The binder covered two helices and their adjoining loops on the target, the protein annotated as universal stress protein in QAH/OAS sulfhydrylase 3'region-like, from Liolophura japonica. This surface mixed aromatic and aliphatic side chains with polar amides and exposed backbone. The binder was a nanobody, numbered here sequentially along its chain, as is the target. All structures were modeled, so every effect on binding is a prediction and not a measurement.

Target sequence: MAGQPTSGRTILVAIDGSQNSDNAFTWVLGNIFREGDNVVCVHSAEYKISSGFSDAVAISNMMKEEQERVGNLIAKYAQALKQNGVKGKSIKMEGMKAGEAIVQAAKDESAQIIVTGTRGLGTIRRTIIGSVSDYVVHHATCPVIIYRE

Starting nanobody: QVQLQESGGGLVMTGGSLRLSCAVSGRISSILMTAWFRQAPGKEREFVSGMNWRTEDTYSADSVKDRFTISRDKTKNTVYLQMNSLKPEDTAVYYCAAQEVTVKPSGTGPEEFKYWGQGTQVTVSS

The two are predicted to dock like this:
Amino acid sequence: MAGQPTSGRTILVAIDGSQNSDNAFTWVLGNIFREGDNVVCVHSAEYKISSGFSDAVAISNMMKEEQERVGNLIAKYAQALKQNGVKGKSIKMEGMKAGEAIVQAAKDESAQIIVTGTRGLGTIRRTIIGSVSDYVVHHATCPVIIYRE
Amino acid sequence: QVQLQESGGGLVMTGGSLRLSCAVSGRISSILMTAWFRQAPGKEREFVSGMNWRTEDTYSADSVKDRFTISRDKTKNTVYLQMNSLKPEDTAVYYCAAQEVTVKPSGTGPEEFKYWGQGTQVTVSS
């Protein structure tokens, strides 16, 4: 490539607040990103309520706390995009499992690349690809990068 | 993974001008900001001026913002500090430093910068 920036690619990056997803984001910016690219950070918000709660006030408080955590994560990445001079946005997806959310977001945003993480290999006899990443690889209609540290 | 090499220091008279250069090599795509710091004898290293490589926003310490200008030549990966109206109190070793892209809020303290050059001496005489 003669150094001309390719305009208009959309790179979808899955985020979850872990160090692995933070590292995936910065890795994309340093290794994949080109001037003119659009980066969409996506978080799948699965608002799970602990089975030990039967009090409506307790359930309401737990939902508010989780909504605040997700909101803070979305805001963190929106600021990270701005700070790093990256065009894009940070969004949440609700009402579906994480793999489905990532694939749907990629369709909604017309992503040309999906970046998602995988579990670390530090635990005994685990697969090298987590269930979310496995789903995304099998259902995405564009290239998928599985980030491993 | 990023190397920084300063040049352009020297002796100059009060009221004079000097331009420092910082050649940047290595993993350029990982750079968020380059900045100039200075350290006078017996003092702590202090921020002088910086440039975000991705947004091209510039930042300068209040003591120099009217006199010093930071700029970059993208084709040479070189950052410049143009120092005008120099005063004896500008005498210091000037360091070029770089910080990488990050998800954390970035700042201008020396602890925010991972890569450092060796420094170049600027001496302003009466």

At the start, the binder's CDR3 lay across both helices, with Val101 and Val103 supplying nonpolar contact and Thr102, Lys104 and Ser106 hydrogen bonding around the target's Gln83. CDR1 reached the target's Gly30, Asn31 and Asn84, while CDR2 reached its Leu29, Gln83 and Asn84. Each variant was made from the template, the best design up to that point, and compared with it.

The CDR3 mutations P105Q and S106T left predicted affinity about the same. Thr106 retained a hydroxyl and both of serine's hydrogen bonds to the target's Gln83, while Gln105, like the proline, only skimmed the surface. The binder's Thr102 lost a backbone bond to Gln83, and its Val103 lost contact with target Ala80, at no evident net cost. The template stayed as it was.

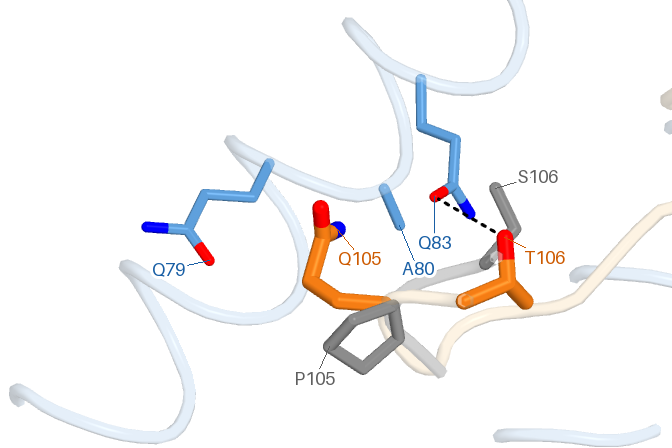
S106T and P105Q beside the target's Gln79, Ala80 and Gln83, with old side chains gray, new ones orange and target residues blue. Each close-up shows one of several predicted models, with close polar atoms joined by dashes; only those that persist from model to model count as bonds in the text.

With I28T in CDR1 and N52Y in CDR2, predicted affinity was higher. Neither residue at binder position 28 held a steady contact, and Tyr52 only grazed the target's Gln83, whose backbone Asn52 had hydrogen bonded. The binder's Arg54 shifted its packing from target Asn84 to Phe33, and its Thr102 lost a backbone bond to Gln83. Arginine against an aromatic ring may have helped, but neither mutation could be credited alone. Both entered the template.

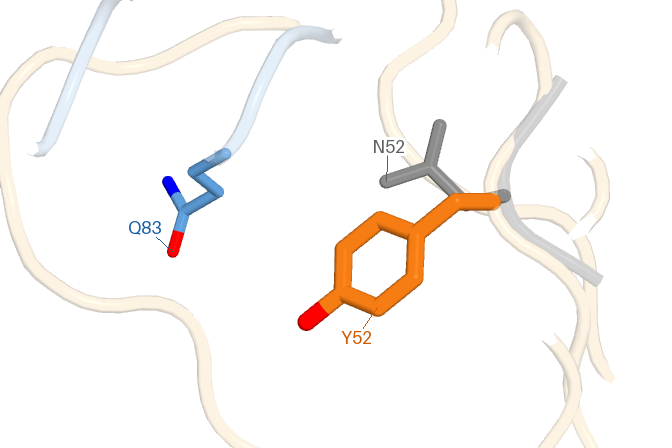
N52Y next to the target's Gln83.

Combining L32V in CDR1 with Y52F gave lower predicted affinity, and the pair was dropped. Val32 still met the target's Gln83 and Asn84, as leucine had, and Phe52 made firmer contact with Gln83 than tyrosine. The contacts did not explain the decline, which could have come from the shorter side chain or the missing hydroxyl.

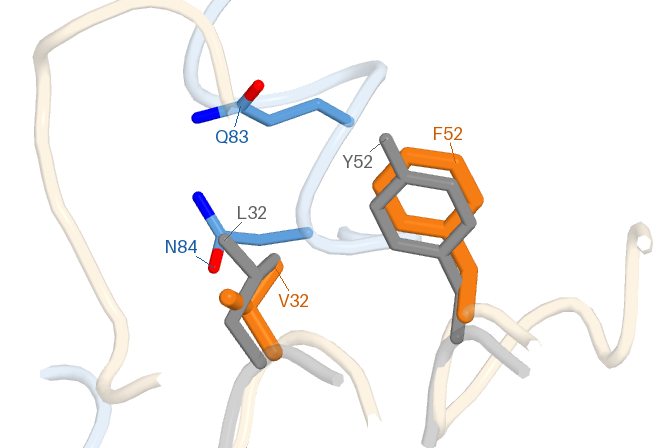
L32V and Y52F with the target's Gln83 and Asn84.

V101P, in CDR3, lowered predicted affinity and was not kept. Valine had rested against the target's Thr26, Leu29 and Asn84, bridging the two helices, whereas proline reached only Leu29. Its ring, tied back to the backbone, probably could not fill the same space and may also have constrained the loop.

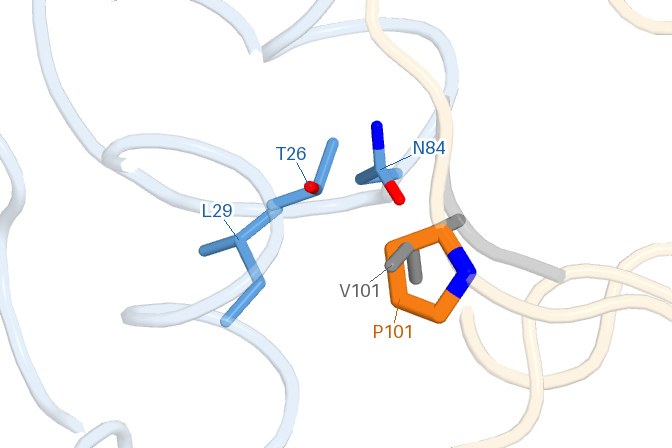
V101P among the target's Thr26, Leu29 and Asn84.

For the CDR1 pair S29R and L32I, predicted affinity was again lower. The binder's Ser29 had sat against target Gly30 and hydrogen bonded to its backbone; the longer arginine bonded instead to the backbone of target Asn31 and Phe33. The binder's Ile32 kept contact with target Asn84 but not Gln83, and its Ser106 lost a side-chain bond to Gln83. The new bonds apparently did not repay these losses, and neither mutation was retained.

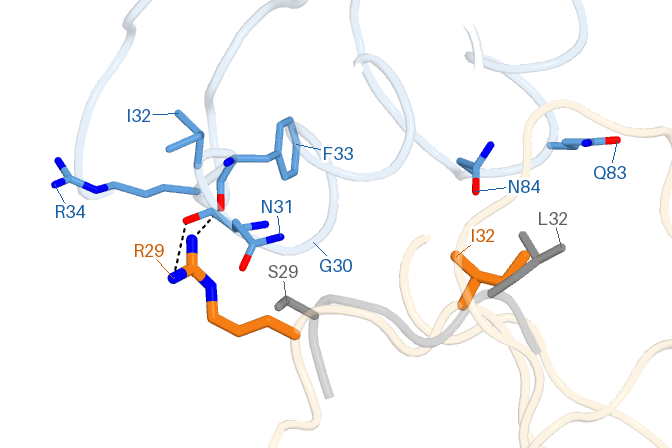
S29R and L32I near the target's Gly30, Asn31, Phe33, Gln83 and Asn84.

Pairing S29R with L32F also came out lower in predicted affinity. Here Arg29 stayed against the target's Gly30 and bonded to the Asn31 backbone, and Phe32 preserved leucine's contacts with target Gln83 and Asn84. The binder's Thr102 regained its backbone bond to Gln83, but Ser106 lost both of its own. Arginine was common to the two variants, yet each also replaced Leu32, so the cause remained open. The template was unchanged.

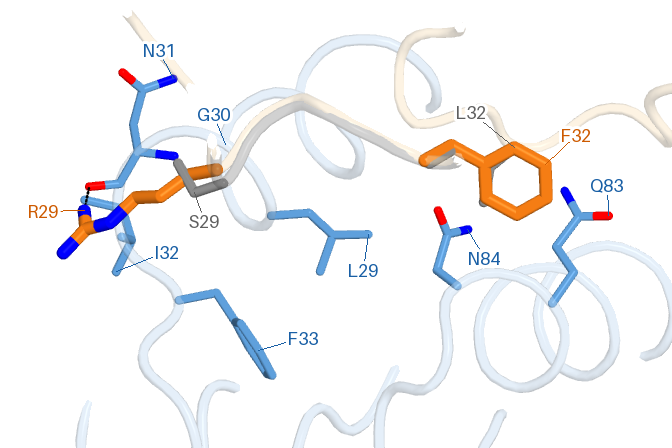
S29R and L32F near the target's Gly30, Asn31, Gln83 and Asn84.

R54H in CDR2 made predicted affinity far lower and was discarded. Arg54 had hydrogen bonded to the backbone of the target's Leu29 while lying against Phe33 and Gly85. The histidine variant could not be placed reliably on the target, so its contacts were unknown. A shorter, mostly neutral side chain plausibly could not span those loops as arginine did.

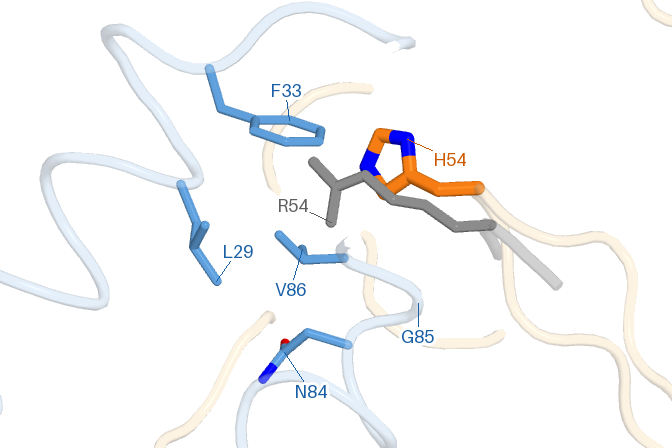
R54H with the target's Leu29, Phe33, Asn84, Gly85 and Val86.

When L32I was combined with V103T in CDR3, predicted affinity fell sharply. Val103 had nestled among the target's Asp22, Phe25, Lys76, Tyr77 and Ala80, and threonine lost Lys76 and Ala80. Although similar in shape, it swapped a methyl for a hydroxyl, probably a poor match for this largely nonpolar pocket. However, the binder's Ile32 also lost target Gln83, and its Ser29 no longer packed against target Gly30, so V103T could not take all the blame. Both mutations were set aside.

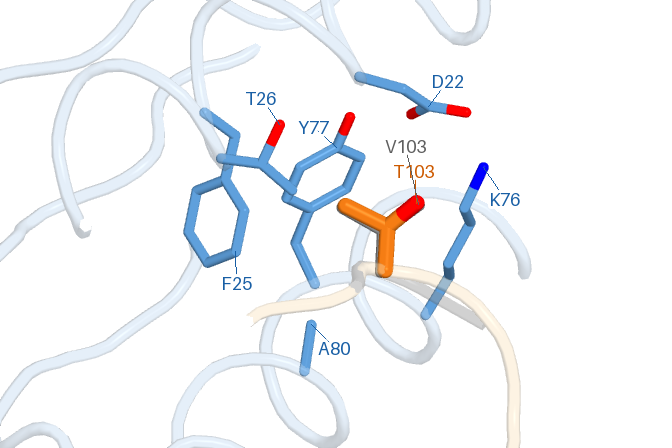
V103T among the target's Asp22, Phe25, Lys76, Tyr77 and Ala80.

R27H in CDR1 together with S106Y yielded lower predicted affinity. His27 kept arginine's hydrogen bond to the target's Asn31 and added packing and a backbone bond at Gly30. Tyr106 leaned on target Gln83 but made neither of serine's hydrogen bonds, although the binder's Thr102 recovered a backbone bond there. A bulky ring at position 106 may have outweighed the CDR1 gains. Neither mutation went forward.

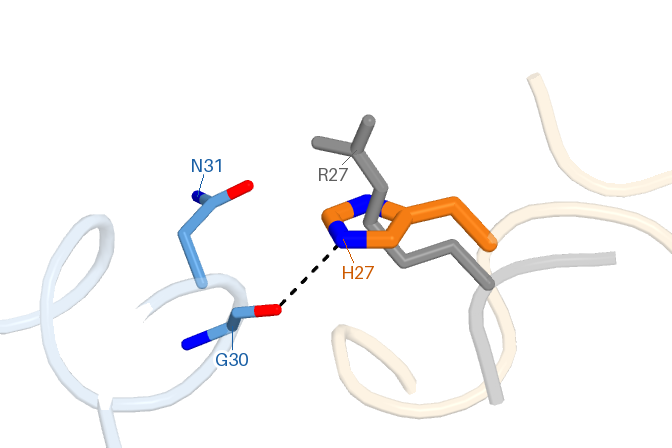
R27H beside the target's Gly30 and Asn31.

T102S made no appreciable difference to predicted affinity and was not adopted. Both residues bonded to the target's Asn84 through the binder's backbone, which suggested that threonine's methyl group contributed little.

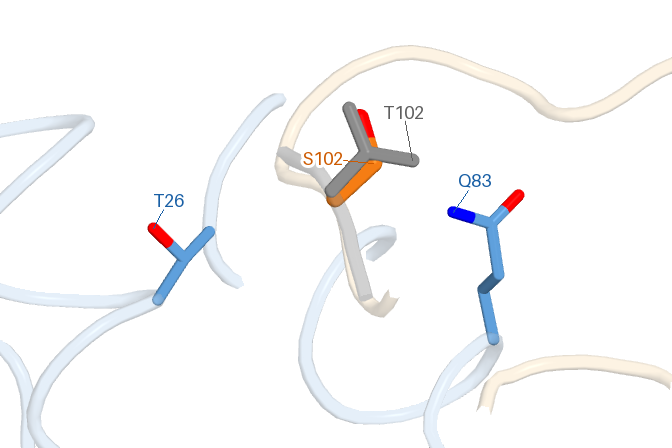
T102S near the target's Thr26 and Gln83.

S29N on its own raised predicted affinity and joined the template. Asparagine stayed against the target's Gly30 but lacked serine's hydrogen bond to that backbone. A compact amide is chemically suited to exposed backbone, but the contacts showed no gain that accounted for the improvement.

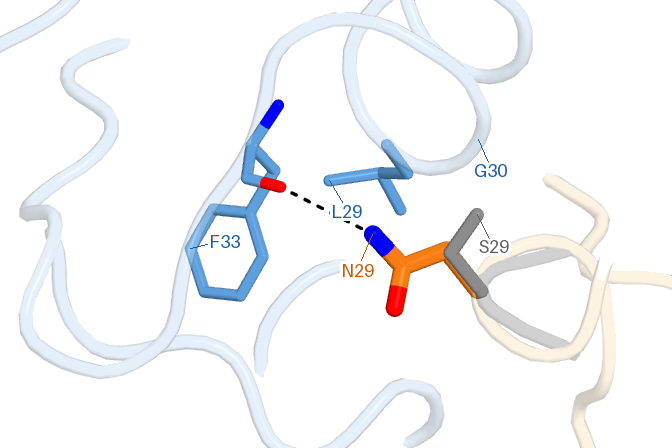
S29N with the target's Leu29, Gly30 and Phe33.

Reverting Y52N while adding P105W led to lower predicted affinity, so the template kept Tyr52 and Pro105. Asn52 restored its bond to the backbone of the target's Gln83, which Trp105 merely brushed, as proline had. The binder's Arg54 moved from target Phe33 back to Asn84, its Asn29 lost target Gly30, and its Leu32 lost Gln83. This fitted the idea that Tyr52 helped position its neighbors, though tryptophan could have contributed to the decline.

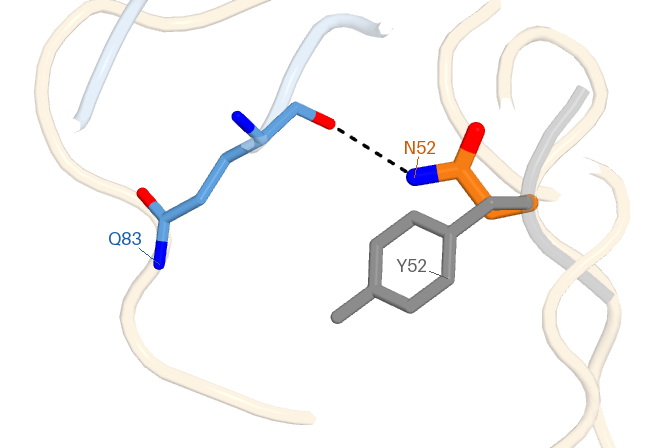
Y52N next to the target's Gln83.

With S30G in CDR1 and S106D, predicted affinity was lower, and both were left out. Glycine at binder position 30, like serine, had only marginal contact with the target's Gly30. Asp106 kept the backbone bond to target Gln83 and packed against it, while the binder's Arg54 lost its bond to the target's Leu29 backbone. Extra loop flexibility or the new negative charge might have been responsible; the contacts did not distinguish them.

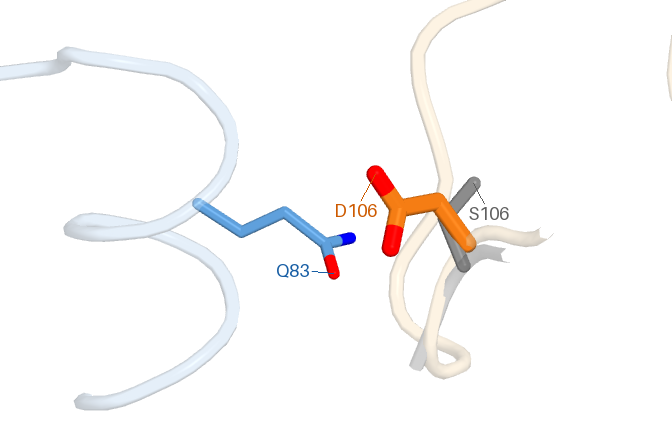
S106D beside the target's Gln83.

N29S with S106A left predicted affinity essentially level, and the template stood. Ser29 regained its bond to the target's Gly30 backbone, and the binder's Arg54 switched its backbone partner from target Leu29 to Asn84. Ala106 maintained the backbone bond to target Gln83, suggesting that a hydroxyl was dispensable there. Since asparagine had earlier outperformed serine at position 29, alanine may have offset a loss, but it was not tested alone.

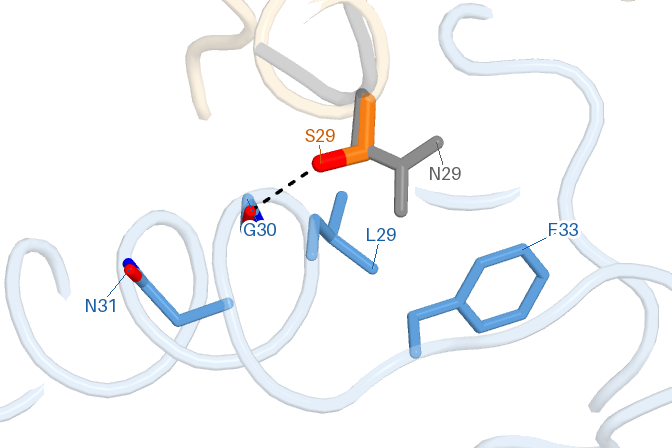
N29S with the target's Leu29, Gly30, Asn31 and Phe33.

T102D brought lower predicted affinity and was rejected. The backbone bond to the target's Asn84 survived, but the binder's neighboring Val103 lost contact with target Ala80. As serine had been tolerated, the likely problem was a charged carboxylate that was costly to shield from water or disturbed the loop.

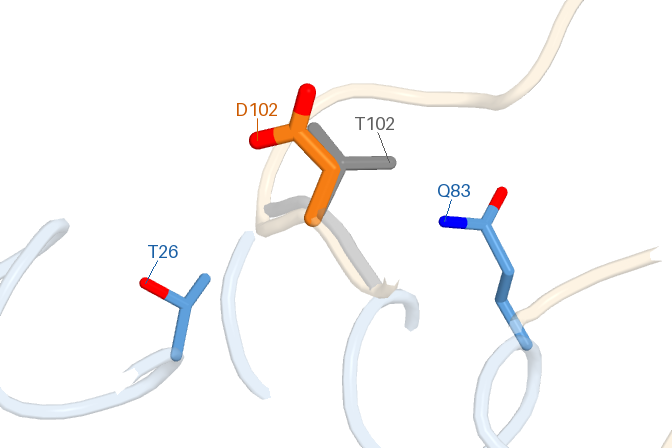
T102D near the target's Thr26 and Gln83.

The CDR1 mutations R27N and S30L produced higher predicted affinity, and both were carried forward. Asn27 bonded to the backbone of the target's Gly30 in place of arginine's bond to Asn31, while Leu30 made only the slight contact serine had. The binder's Asn29 gained a bond to the target's Leu29 backbone, and its Arg54 moved its bond from that backbone to Asn84's. CDR1 may have seated better against the helix end, though the two mutations' shares were unresolved.

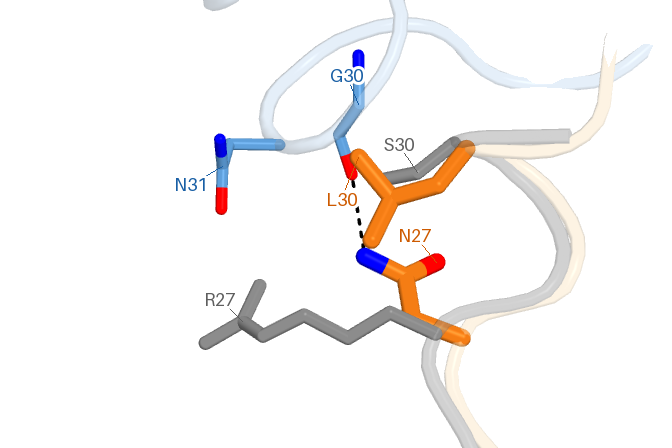
R27N and S30L beside the target's Gly30 and Asn31.

This variant was the best overall, carrying R27N, I28T, S29N, S30L and N52Y. Its predicted affinity was far higher than that of the starting nanobody, and its interface was modeled with confidence.

Final nanobody: QVQLQESGGGLVMTGGSLRLSCAVSGNTNLILMTAWFRQAPGKEREFVSGMYWRTEDTYSADSVKDRFTISRDKTKNTVYLQMNSLKPEDTAVYYCAAQEVTVKPSGTGPEEFKYWGQGTQVTVSS

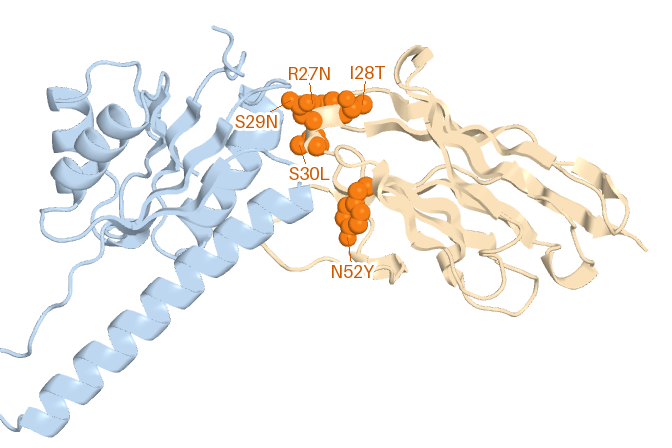
The whole final complex, with the target pale blue, the binder pale orange and side chains that differ from the start as orange spheres.

Taken together, the predictions favored compact nonpolar side chains across the target's two helices: binder Val101 against Thr26, Leu29 and Asn84, and Val103 in the pocket lined by Phe25 and Tyr77. They favored the long Arg54 against target Phe33 and Gly85, and Leu32 against target Gln83 and Asn84. CDR3 gripped those same two target residues largely through its backbone at positions 102, 104 and 106, with small uncharged side chains suiting 102 and 106. In CDR1, the preferred design offered asparagines at 27 and 29 to the exposed backbone around target Gly30. Thr28, Leu30 and Tyr52 accompanied gains but were never isolated.

The clearest things to avoid, by these predictions, were histidine at binder position 54, proline at 101 and aspartate at 102. Threonine at 103, arginine at 29, replacements for Leu32, and tyrosine or aspartate at 106 were also suspect, although each was seen only alongside another mutation.